# Fitting a nanobody to a patch of charge and grease

A surface that puts acids, amines and hydrocarbon side by side asks for several kinds of chemistry at once. Its nonpolar groups gain from being covered, while its charged groups pay for losing water unless they receive a partner. Our target, a nucleotidyltransferase domain-containing protein from an Omnitrophica bacterium, poses this problem on a mostly helical site.

The target sequence, possibly one domain of the protein: MLKTEAPIGQIVNEVADFLSKYIKVNKLILFGSYGSGNPSKESDFDIAVISEDLEKMTILERMKLFSKAAILVDSRVELKGFGRSEFLKPEKASLLKMIKEEGKVVYSD

The starting binder, a 114-residue nanobody: QVQLVESGGGLVQVGGSLRLSCVVSGSDFSLYSVGWYRQAPGKRREMVADIYRGGGTLYAGSVKGRFTISRDNAKKTSYLQMNNVKPEDTGVYYCRLNFNRPYWGQGTQVTVSS

Predicted structure:
């Protein structure tokens, strides 16, 4: 048994707290390895970040913010950003549509 | 019960130094980030510094280069070293632990005099 790991709920709280210093976080949604049963992915926390403020950011700005979150909070965190408008109307057969339908909402403003 | 106790506040001259301590009990301290916040009269409580589980740090722009946050997991204690203090650093300093929700200490007063 591993005895040194923070609970996923605590990691989510810290991610939300860090991101909220820079952007309005509308939702955080846990997805990915949770549903796949892939052992190599079970070490990662795939989290979708839904934020109206991401619509105003370049891809590079998003990458810098999300990389800083992972470095500071937990290196197993992998963040994927989506705007609020695209979350409301996700493209069919998209990753975002799967996240919306099958993901676990773990934070909502 | 999670408890946070700040100490080390007091009167300090402009340009001087002060070290604040926050002792945490009732939690597995090493698993969680610790933050220092401050509130001046009539102002909102603002972030000063955070230190994360792995030791990474984040500072408000107004204190970067002057303040240093650190932690000692064995003593369940966070420190805020305040150097080259300015009048705008005056306020009540709070320690924060983000466990299952934010927990706050009672605060310690820092007053910078000329």
């Amino acid at each position: 048994m591993l005895k040194t790991e923070a609970p996923i709920g605590q990691i989510v709280n810290e991610v939300a707290d860090f991101l909220s210093k820079y952007i309005k976080v509308n939702k955080l949604i846990l997805f990915g390895s949770y549903g796949s049963g892939n052992p190599s992915k079970e070490s990662d926390f795939d989290i979708a970040v839904i934020s109206e403020d991401l619509e105003k950011m370049t891809i590079l700005e998003r990458m810098k913010l999300f990389s800083k979150a992972a470095i500071l909070v937990d290196s197993r965190v992998e963040l994927k950003g989506f705007g609020r408008s695209e979350f409301l109307k996700p493209e069919k057969a998209s990753l975002l549509k799967m996240i919306k339908e099958e993901g676990k909402v773990v934070y909502s403003d | 019960q999670v408890q946070l106790v700040e100490s080390g506040g007091g009167l300090v001259q402009v340009g001087g130094s002060l070290r604040l301590s926050c002792v945490v009990s009732g939690s597995d301290f090493s698993l969680y980030s610790v933050g220092w916040y401050r509130q001046a009269p009539g102002k909102r409580r603002e972030m000063v510094a955070d230190i994360y589980r792995g030791g990474g740090t984040l500072y408000a722009g107004s204190v970067k280069g002057r303040f240093t946050i650190s932690r000692d997991n064995a003593k369940k204690t966070s420190y805020l070293q305040m150097n080259n203090v300015k009048p705008e650093d005056t306020g009540v300093y709070y320690c924060r632990l983000n466990f299952n929700r934010p927990y706050w200490g009672q605060g310690t007063q820092v007053t910078v005099s000329s």

All structures and binding effects here are computational predictions, with no experimental measurement behind them. Residues are numbered sequentially along each chain, without an antibody numbering scheme.

One helical stretch of the target presents Gln10, Asn13, the acids Glu14 and Asp17, then Phe18 and Lys21. Another supplies the hydrophobic Ile71, Leu72 and Val73. The nanobody meets them with its three binding loops, CDR1, CDR2 and CDR3, and its framework residue Met47. Each mutant is built on the best design so far, the incumbent, and compared with it.

## Aspartate 50 to asparagine

The binder's Asp50, in CDR2, forms a salt bridge with the target's Lys21 but also lies near the like-charged Asp17.

The mutant scores below the incumbent. Asn50 keeps no steady contact with the target, suggesting that the attraction to Lys21 outweighs the repulsion from Asp17.

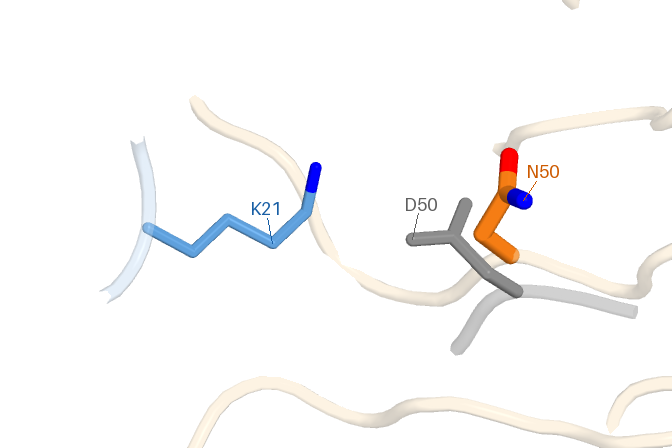
Aspartate 50 to asparagine beside Lys21, with the old side chain in gray, the new one in orange and target residues in blue. Only one of the repeated predictions is pictured each time, with dashes for its possible hydrogen bonds; a bond that most other predictions lack is treated as absent in the text.

## Arginine 53 to glutamine and arginine 96 to asparagine

In CDR2, Arg53 rests against the target's Ala6. In CDR3, Arg96 pairs with the target's Asp17.

Together these mutations are predicted to be severely damaging, and the complex cannot be modelled with confidence. Removing positive charge opposite an acidic stretch is a plausible cause, though the blame cannot be divided between them.

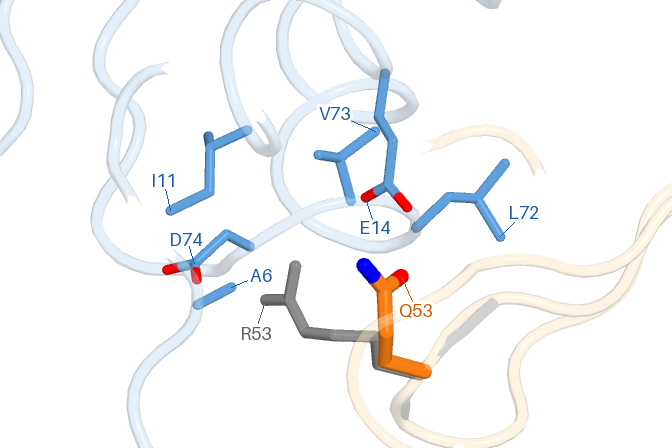
Arginine 53 to glutamine, overlaid on the incumbent's pose near target residues including Ala6, Glu14 and Asp74.

## Tyrosine 52 to leucine

Tyr52 of CDR2 lies against the target's Leu72 and Val73.

Leucine is far inferior by the score and leaves the binder's placement uncertain. Hydrophobicity alone seems insufficient: a shorter, branched side chain probably cannot cover the same surface as the flat ring.

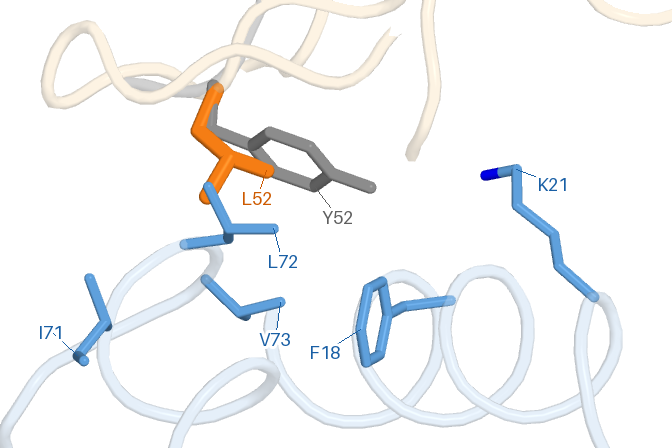
Tyrosine 52 to leucine, overlaid on the incumbent's pose near Phe18, Leu72 and Val73.

## Tyrosine 32 to phenylalanine

Tyr32, in CDR1, leans on the target's Gln10, and this mutation removes only its hydroxyl.

The modelled interface deteriorates. Phe32 still meets Gln10, so the contacts do not explain the loss.

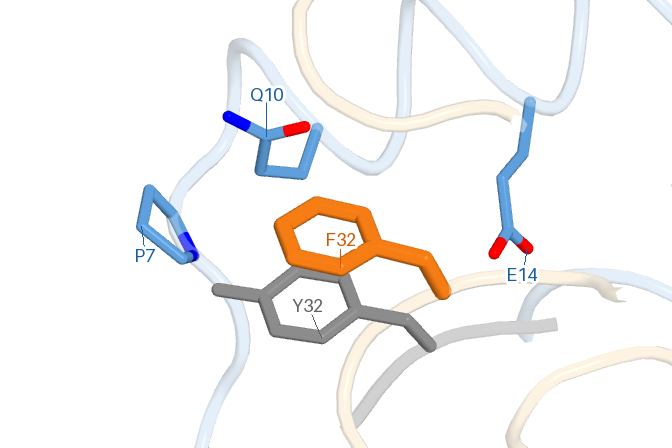
Tyrosine 32 to phenylalanine beside the target's Pro7, Gln10 and Glu14.

## Tyrosine 52 to tryptophan

Here a larger aromatic replaces the binder's ring over the target's Leu72 and Val73.

The mutant scores far below the incumbent, with no reliable binding arrangement. Since leucine also fares badly, the position appears to need tyrosine's particular size and shape, and perhaps its hydroxyl.

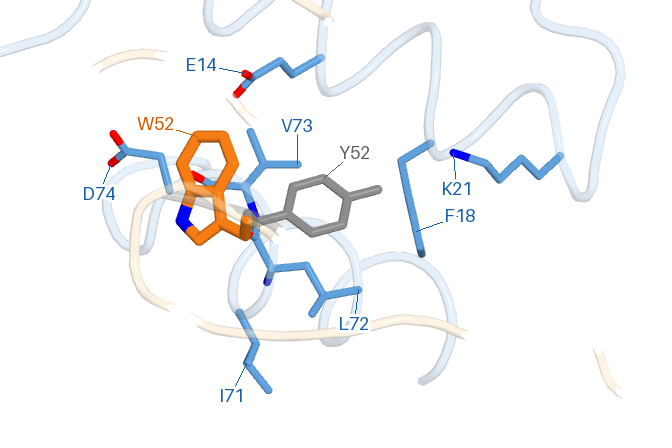
Tyrosine 52 to tryptophan, overlaid on the incumbent's pose near Glu14, Phe18, Leu72 and Val73.

## Glycine 54 to asparagine

Gly54 sits in CDR2 and has no lasting contact with the target.

Asparagine is predicted to boost binding, and this mutant becomes the incumbent. Asn54 makes a hydrogen bond to the backbone of the target's Ile71. Its short amide probably helps by anchoring the loop to a polar group at the edge of the hydrophobic patch.

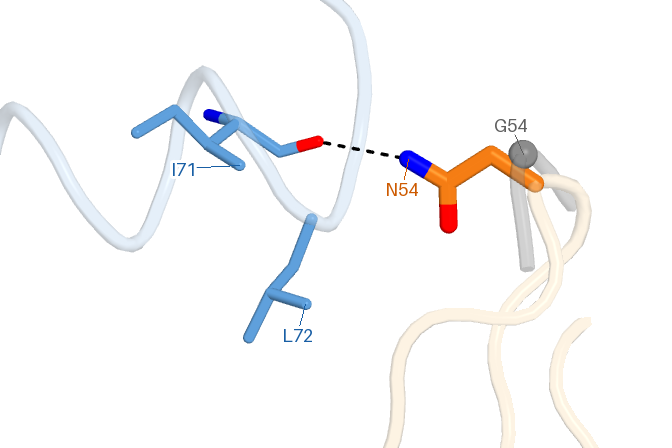
Glycine 54 to asparagine beside the target's Ile71 and Leu72.

## Leucine 58 to asparagine

The binder's Leu58, also in CDR2, nestles against the target's Phe18 and Lys21.

This mutation is predicted to diminish binding sharply, and no dependable pose emerges. An aromatic ring and the hydrocarbon stem of a lysine suit a nonpolar neighbor, so an amide likely gives up useful hydrophobic burial.

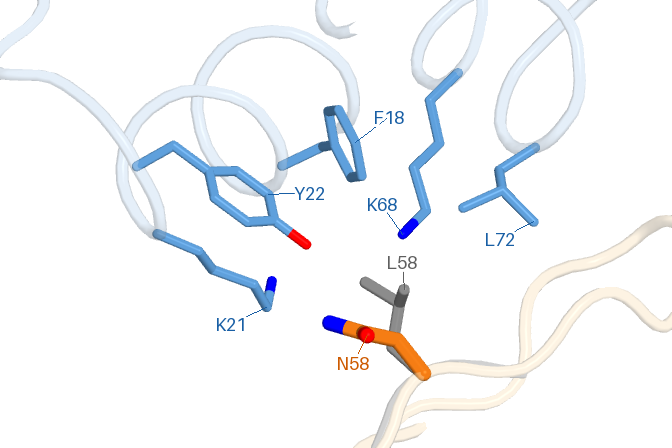
Leucine 58 to asparagine, overlaid on the incumbent's pose near Phe18, Lys21 and Tyr22.

## Aspartate 50 to tryptophan and asparagine 100 to lysine

Asp50 holds the salt bridge to the target's Lys21, while Asn100 in CDR3 only grazes Gln10 and Asn13.

The pair scores far below the incumbent. Trp50 lies against Lys21 without complementing its charge, and Lys100 just brushes Asn13. The binder's Asn98 also trades its backbone hydrogen bond to Gln10 for contact with Asp17. Losing the salt bridge probably contributes, as with asparagine at 50, but neither mutation is tested alone.

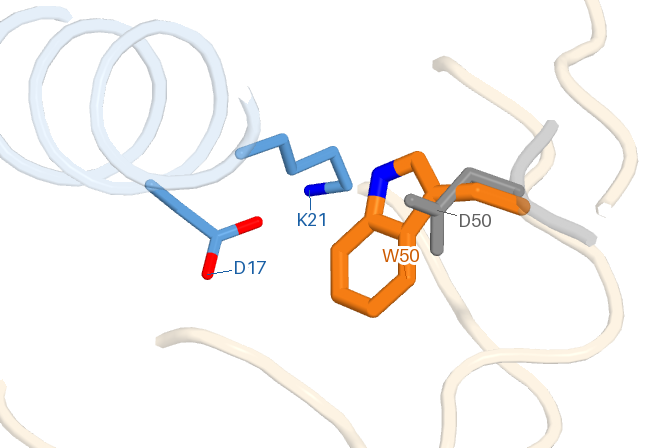
Aspartate 50 to tryptophan beside the target's Asp17 and Lys21.

## Asparagine 98 to glycine

Asn98 of CDR3 hydrogen-bonds through its backbone to the target's Gln10.

Glycine is inferior by the score. It makes no steady contact, and the other loops rearrange: the binder's Ser33 loses its hydrogen bonds to Glu14, Tyr52 exchanges Val73 for Glu14, and Arg53 also engages that acid. A side chain at 98 may help hold the loops in register.

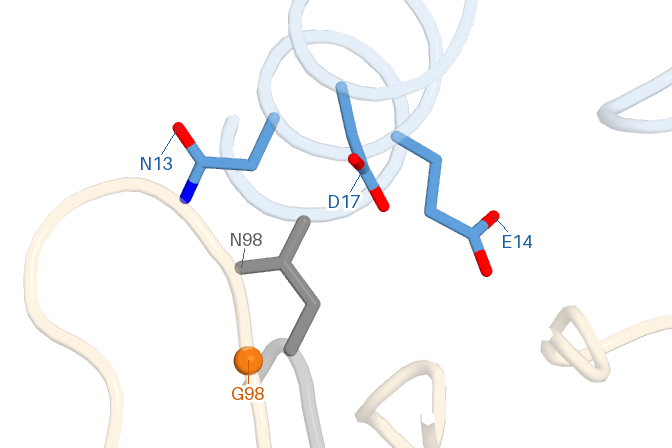
Asparagine 98 to glycine beside the target's Asn13, Glu14 and Asp17.

## Asparagine 98 to leucine

The same binder residue, with its backbone bond to Gln10, now receives a nonpolar side chain.

The modelled interface improves, making this the new incumbent. Leu98 keeps the backbone bond and settles against the target's Glu14 and Asp17, although the binder's Ser33 gives up some hydrogen bonding to Glu14. Even acids have hydrocarbon stems, and leucine plausibly covers them where glycine cannot.

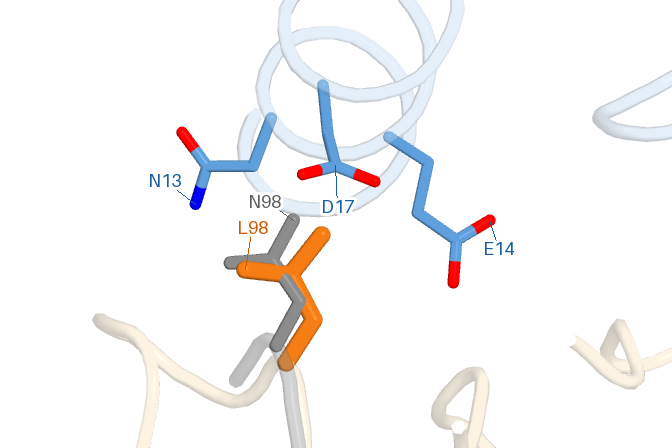
Asparagine 98 to leucine beside the target's Asn13, Glu14 and Asp17.

## Arginine 53 to valine

In the current incumbent, Arg53 touches the target's Ala6, hydrogen-bonds to the backbone of Val73 and forms a salt bridge with Asp74.

Valine is predicted to be highly damaging, and the docking becomes uncertain. It lacks arginine's reach, charge and side-chain hydrogen-bond donors, any of which could matter. The earlier double mutant carrying glutamine here fits that reading.

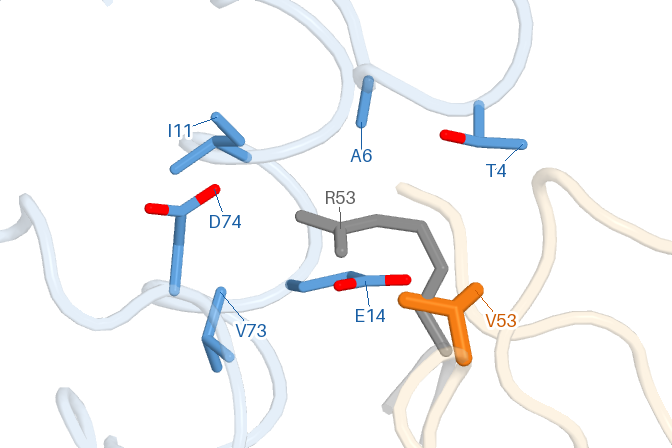
Arginine 53 to valine, overlaid on the incumbent's pose near Ala6, Glu14, Val73 and Asp74.

## Asparagine 100 to histidine

The binder's Asn100 now makes only glancing contact with the target's Asn13.

The mutant scores about level with the incumbent and is not kept. His100 skims Gln10 and Asn13, apparently too lightly to matter.

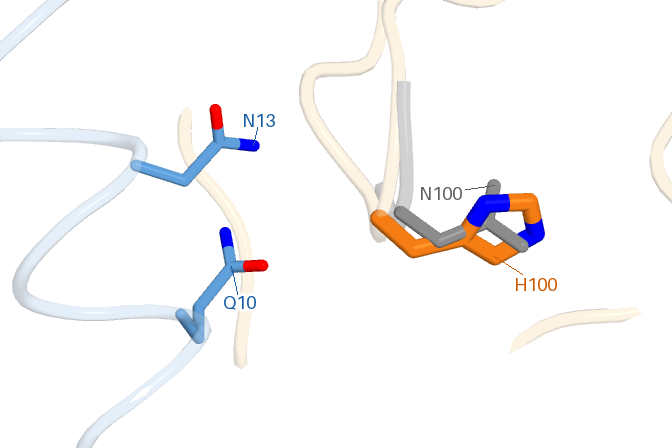
Asparagine 100 to histidine beside the target's Gln10 and Asn13.

## Glycine 56 to serine

Gly56, in CDR2, lies just within reach of the target's Leu72.

Serine is predicted to be tolerated, but the incumbent stays. Ser56 sits more firmly against Leu72, though such a small polar group probably buries little hydrophobic surface.

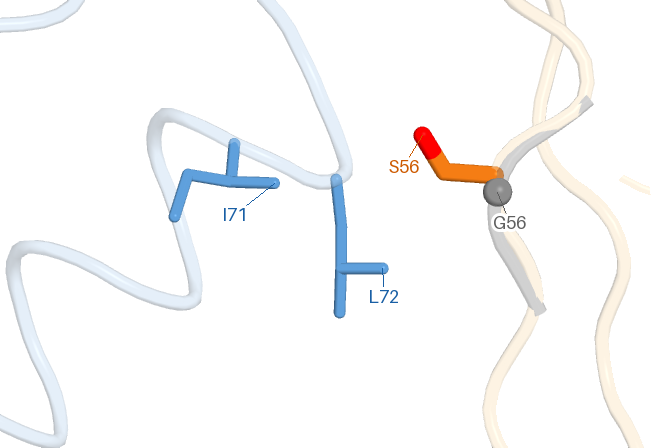
Glycine 56 to serine beside the target's Ile71 and Leu72.

## Glycine 56 to tryptophan and threonine 57 to phenylalanine

Both of these CDR2 residues make only marginal contact with the target's Leu72.

The double mutant is far inferior by the score. Trp56 reaches Ile71 and Leu72, while Phe57 remains peripheral. The contacts look reasonable and do not account for the drop. So much bulk may strain the loop, but either mutation could be responsible.

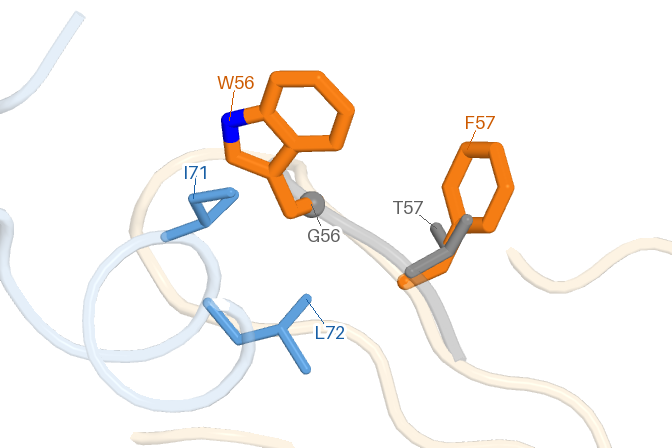
Glycine 56 to tryptophan and threonine 57 to phenylalanine beside the target's Ile71 and Leu72.

## Phenylalanine 99 to aspartate

Phe99 in CDR3 lightly brushes the target's Gln10 and Asn13.

Predicted binding diminishes greatly, and the binder has no well-defined placement. One likely reason is that the new negative charge approaches a helix already carrying Glu14 and Asp17.

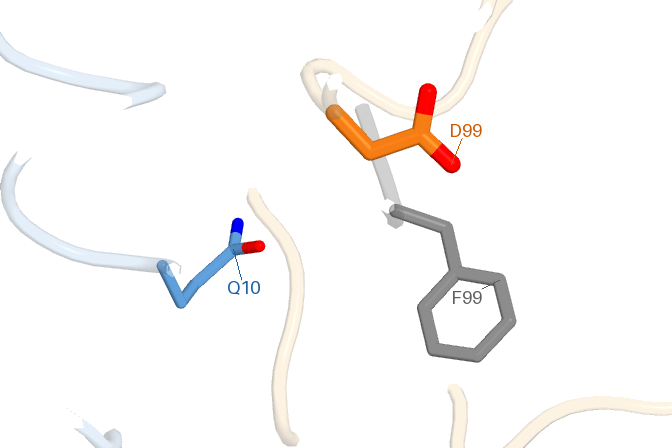
Phenylalanine 99 to aspartate, overlaid on the incumbent's pose near Gln10.

## Serine 33 to isoleucine

Ser33, in CDR1, makes a backbone hydrogen bond to the target's Glu14.

Isoleucine is predicted to be advantageous and is carried forward. Ile33 presses against Glu14 in place of that bond, and its neighbors adjust. The binder's Leu31 gains a backbone hydrogen bond to Gln10 and Phe99 moves against it, while Tyr32 and the Leu98 backbone let go of it. Arg53 loses its salt bridge to Asp74. Covering the stem of Glu14 may be the benefit, though the wider rearrangement could matter too.

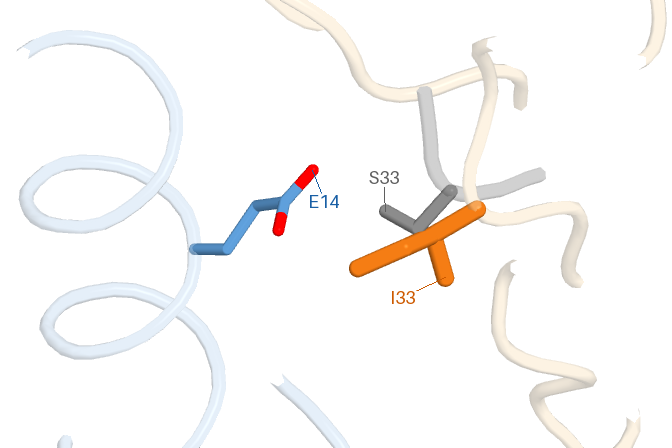
Serine 33 to isoleucine beside the target's Glu14.

## Phenylalanine 99 to lysine and asparagine 100 to histidine

Phe99 now rests on the target's Gln10 and hydrogen-bonds through its backbone to Asn13, which the binder's Asn100 only skims.

This mutant scores above the incumbent and replaces it. Lys99 keeps the backbone bond but leaves Gln10, which the binder's Tyr32 touches again. His100 stays marginal. A positive charge near the acidic helix would fit both this result and the aspartate mutant, although Lys99 forms no salt bridge. Histidine alone made little difference in an earlier design, which hints at lysine without establishing its share.

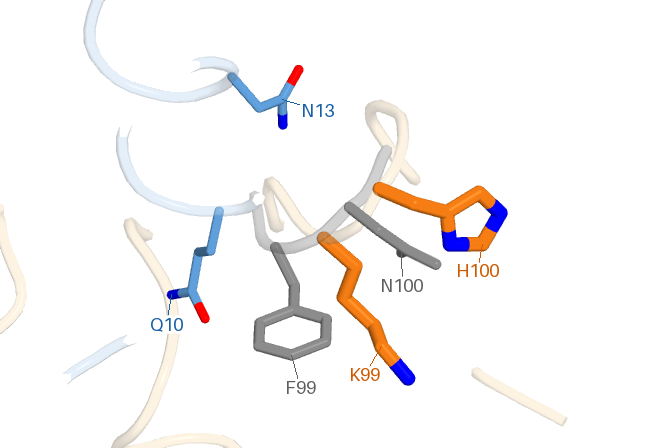
Phenylalanine 99 to lysine and asparagine 100 to histidine beside the target's Gln10 and Asn13.

## Threonine 57 to serine

The binder's Thr57 has only a faint contact with the target's Leu72.

The score is essentially unchanged, and the incumbent stands. Ser57 is just as peripheral, so the missing methyl group seems to contribute little.

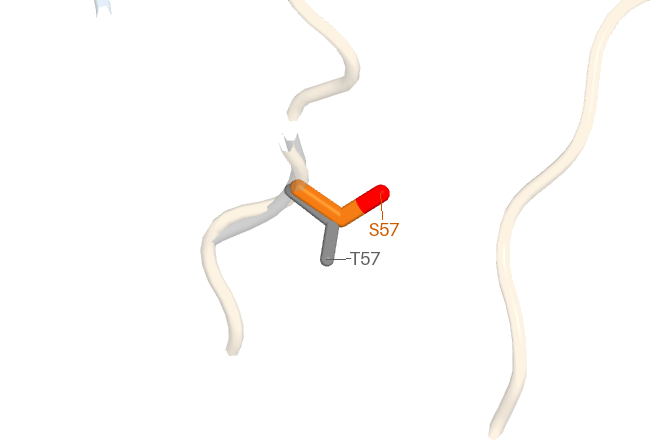
Threonine 57 to serine, with no target residue close enough to be drawn.

## What this target wants from a binder

The best design overall: QVQLVESGGGLVQVGGSLRLSCVVSGSDFSLYIVGWYRQAPGKRREMVADIYRNGGTLYAGSVKGRFTISRDNAKKTSYLQMNNVKPEDTGVYYCRLLKHRPYWGQGTQVTVSS

It carries five mutations: serine 33 to isoleucine, glycine 54 to asparagine, asparagine 98 to leucine, phenylalanine 99 to lysine and asparagine 100 to histidine. It scores far above the starting nanobody, and its interface is predicted with confidence.

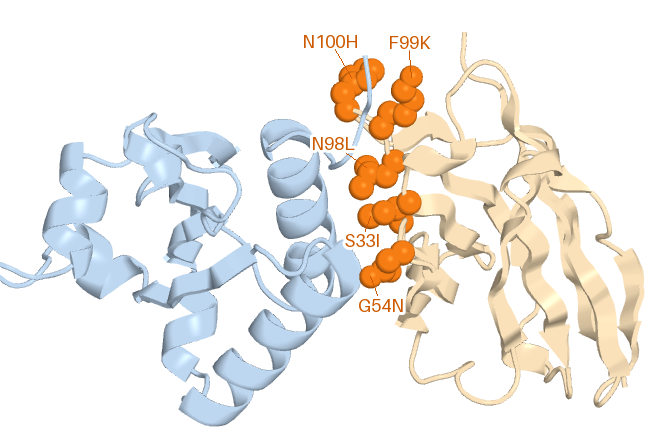
The final complex, with the target in pale blue, the binder in pale orange and the side chains that differ from the start as orange spheres.

On the hydrophobic side, the predictions favor tyrosine at binder position 52 over the target's Leu72 and Val73, and leucine at 58 against Phe18 and Lys21. Beside these they favor asparagine at 54 and arginine at 53, which hydrogen-bond to the backbones of Ile71 and Val73.

Along the charged helix, they favor matching charges while covering the stems that carry them. In the final model, the binder's Asp50 pairs with Lys21, Arg53 with Glu14 and Arg96 with Asp17, though Arg96 is never changed alone. Nonpolar Ile33 and Leu98 lie against the acids. Tyrosine is preferred to phenylalanine at 32, next to Gln10, and lysine at 99 is favored in the company of His100.

The peripheral positions 56, 57 and 100 accept modest single changes without predicted gain. The predictions argue against resizing Tyr52, removing the charge at 50 or 53, making 58 polar, stripping the side chain from 98, placing an acid at 99, or putting large aromatics at 56 and 57 together.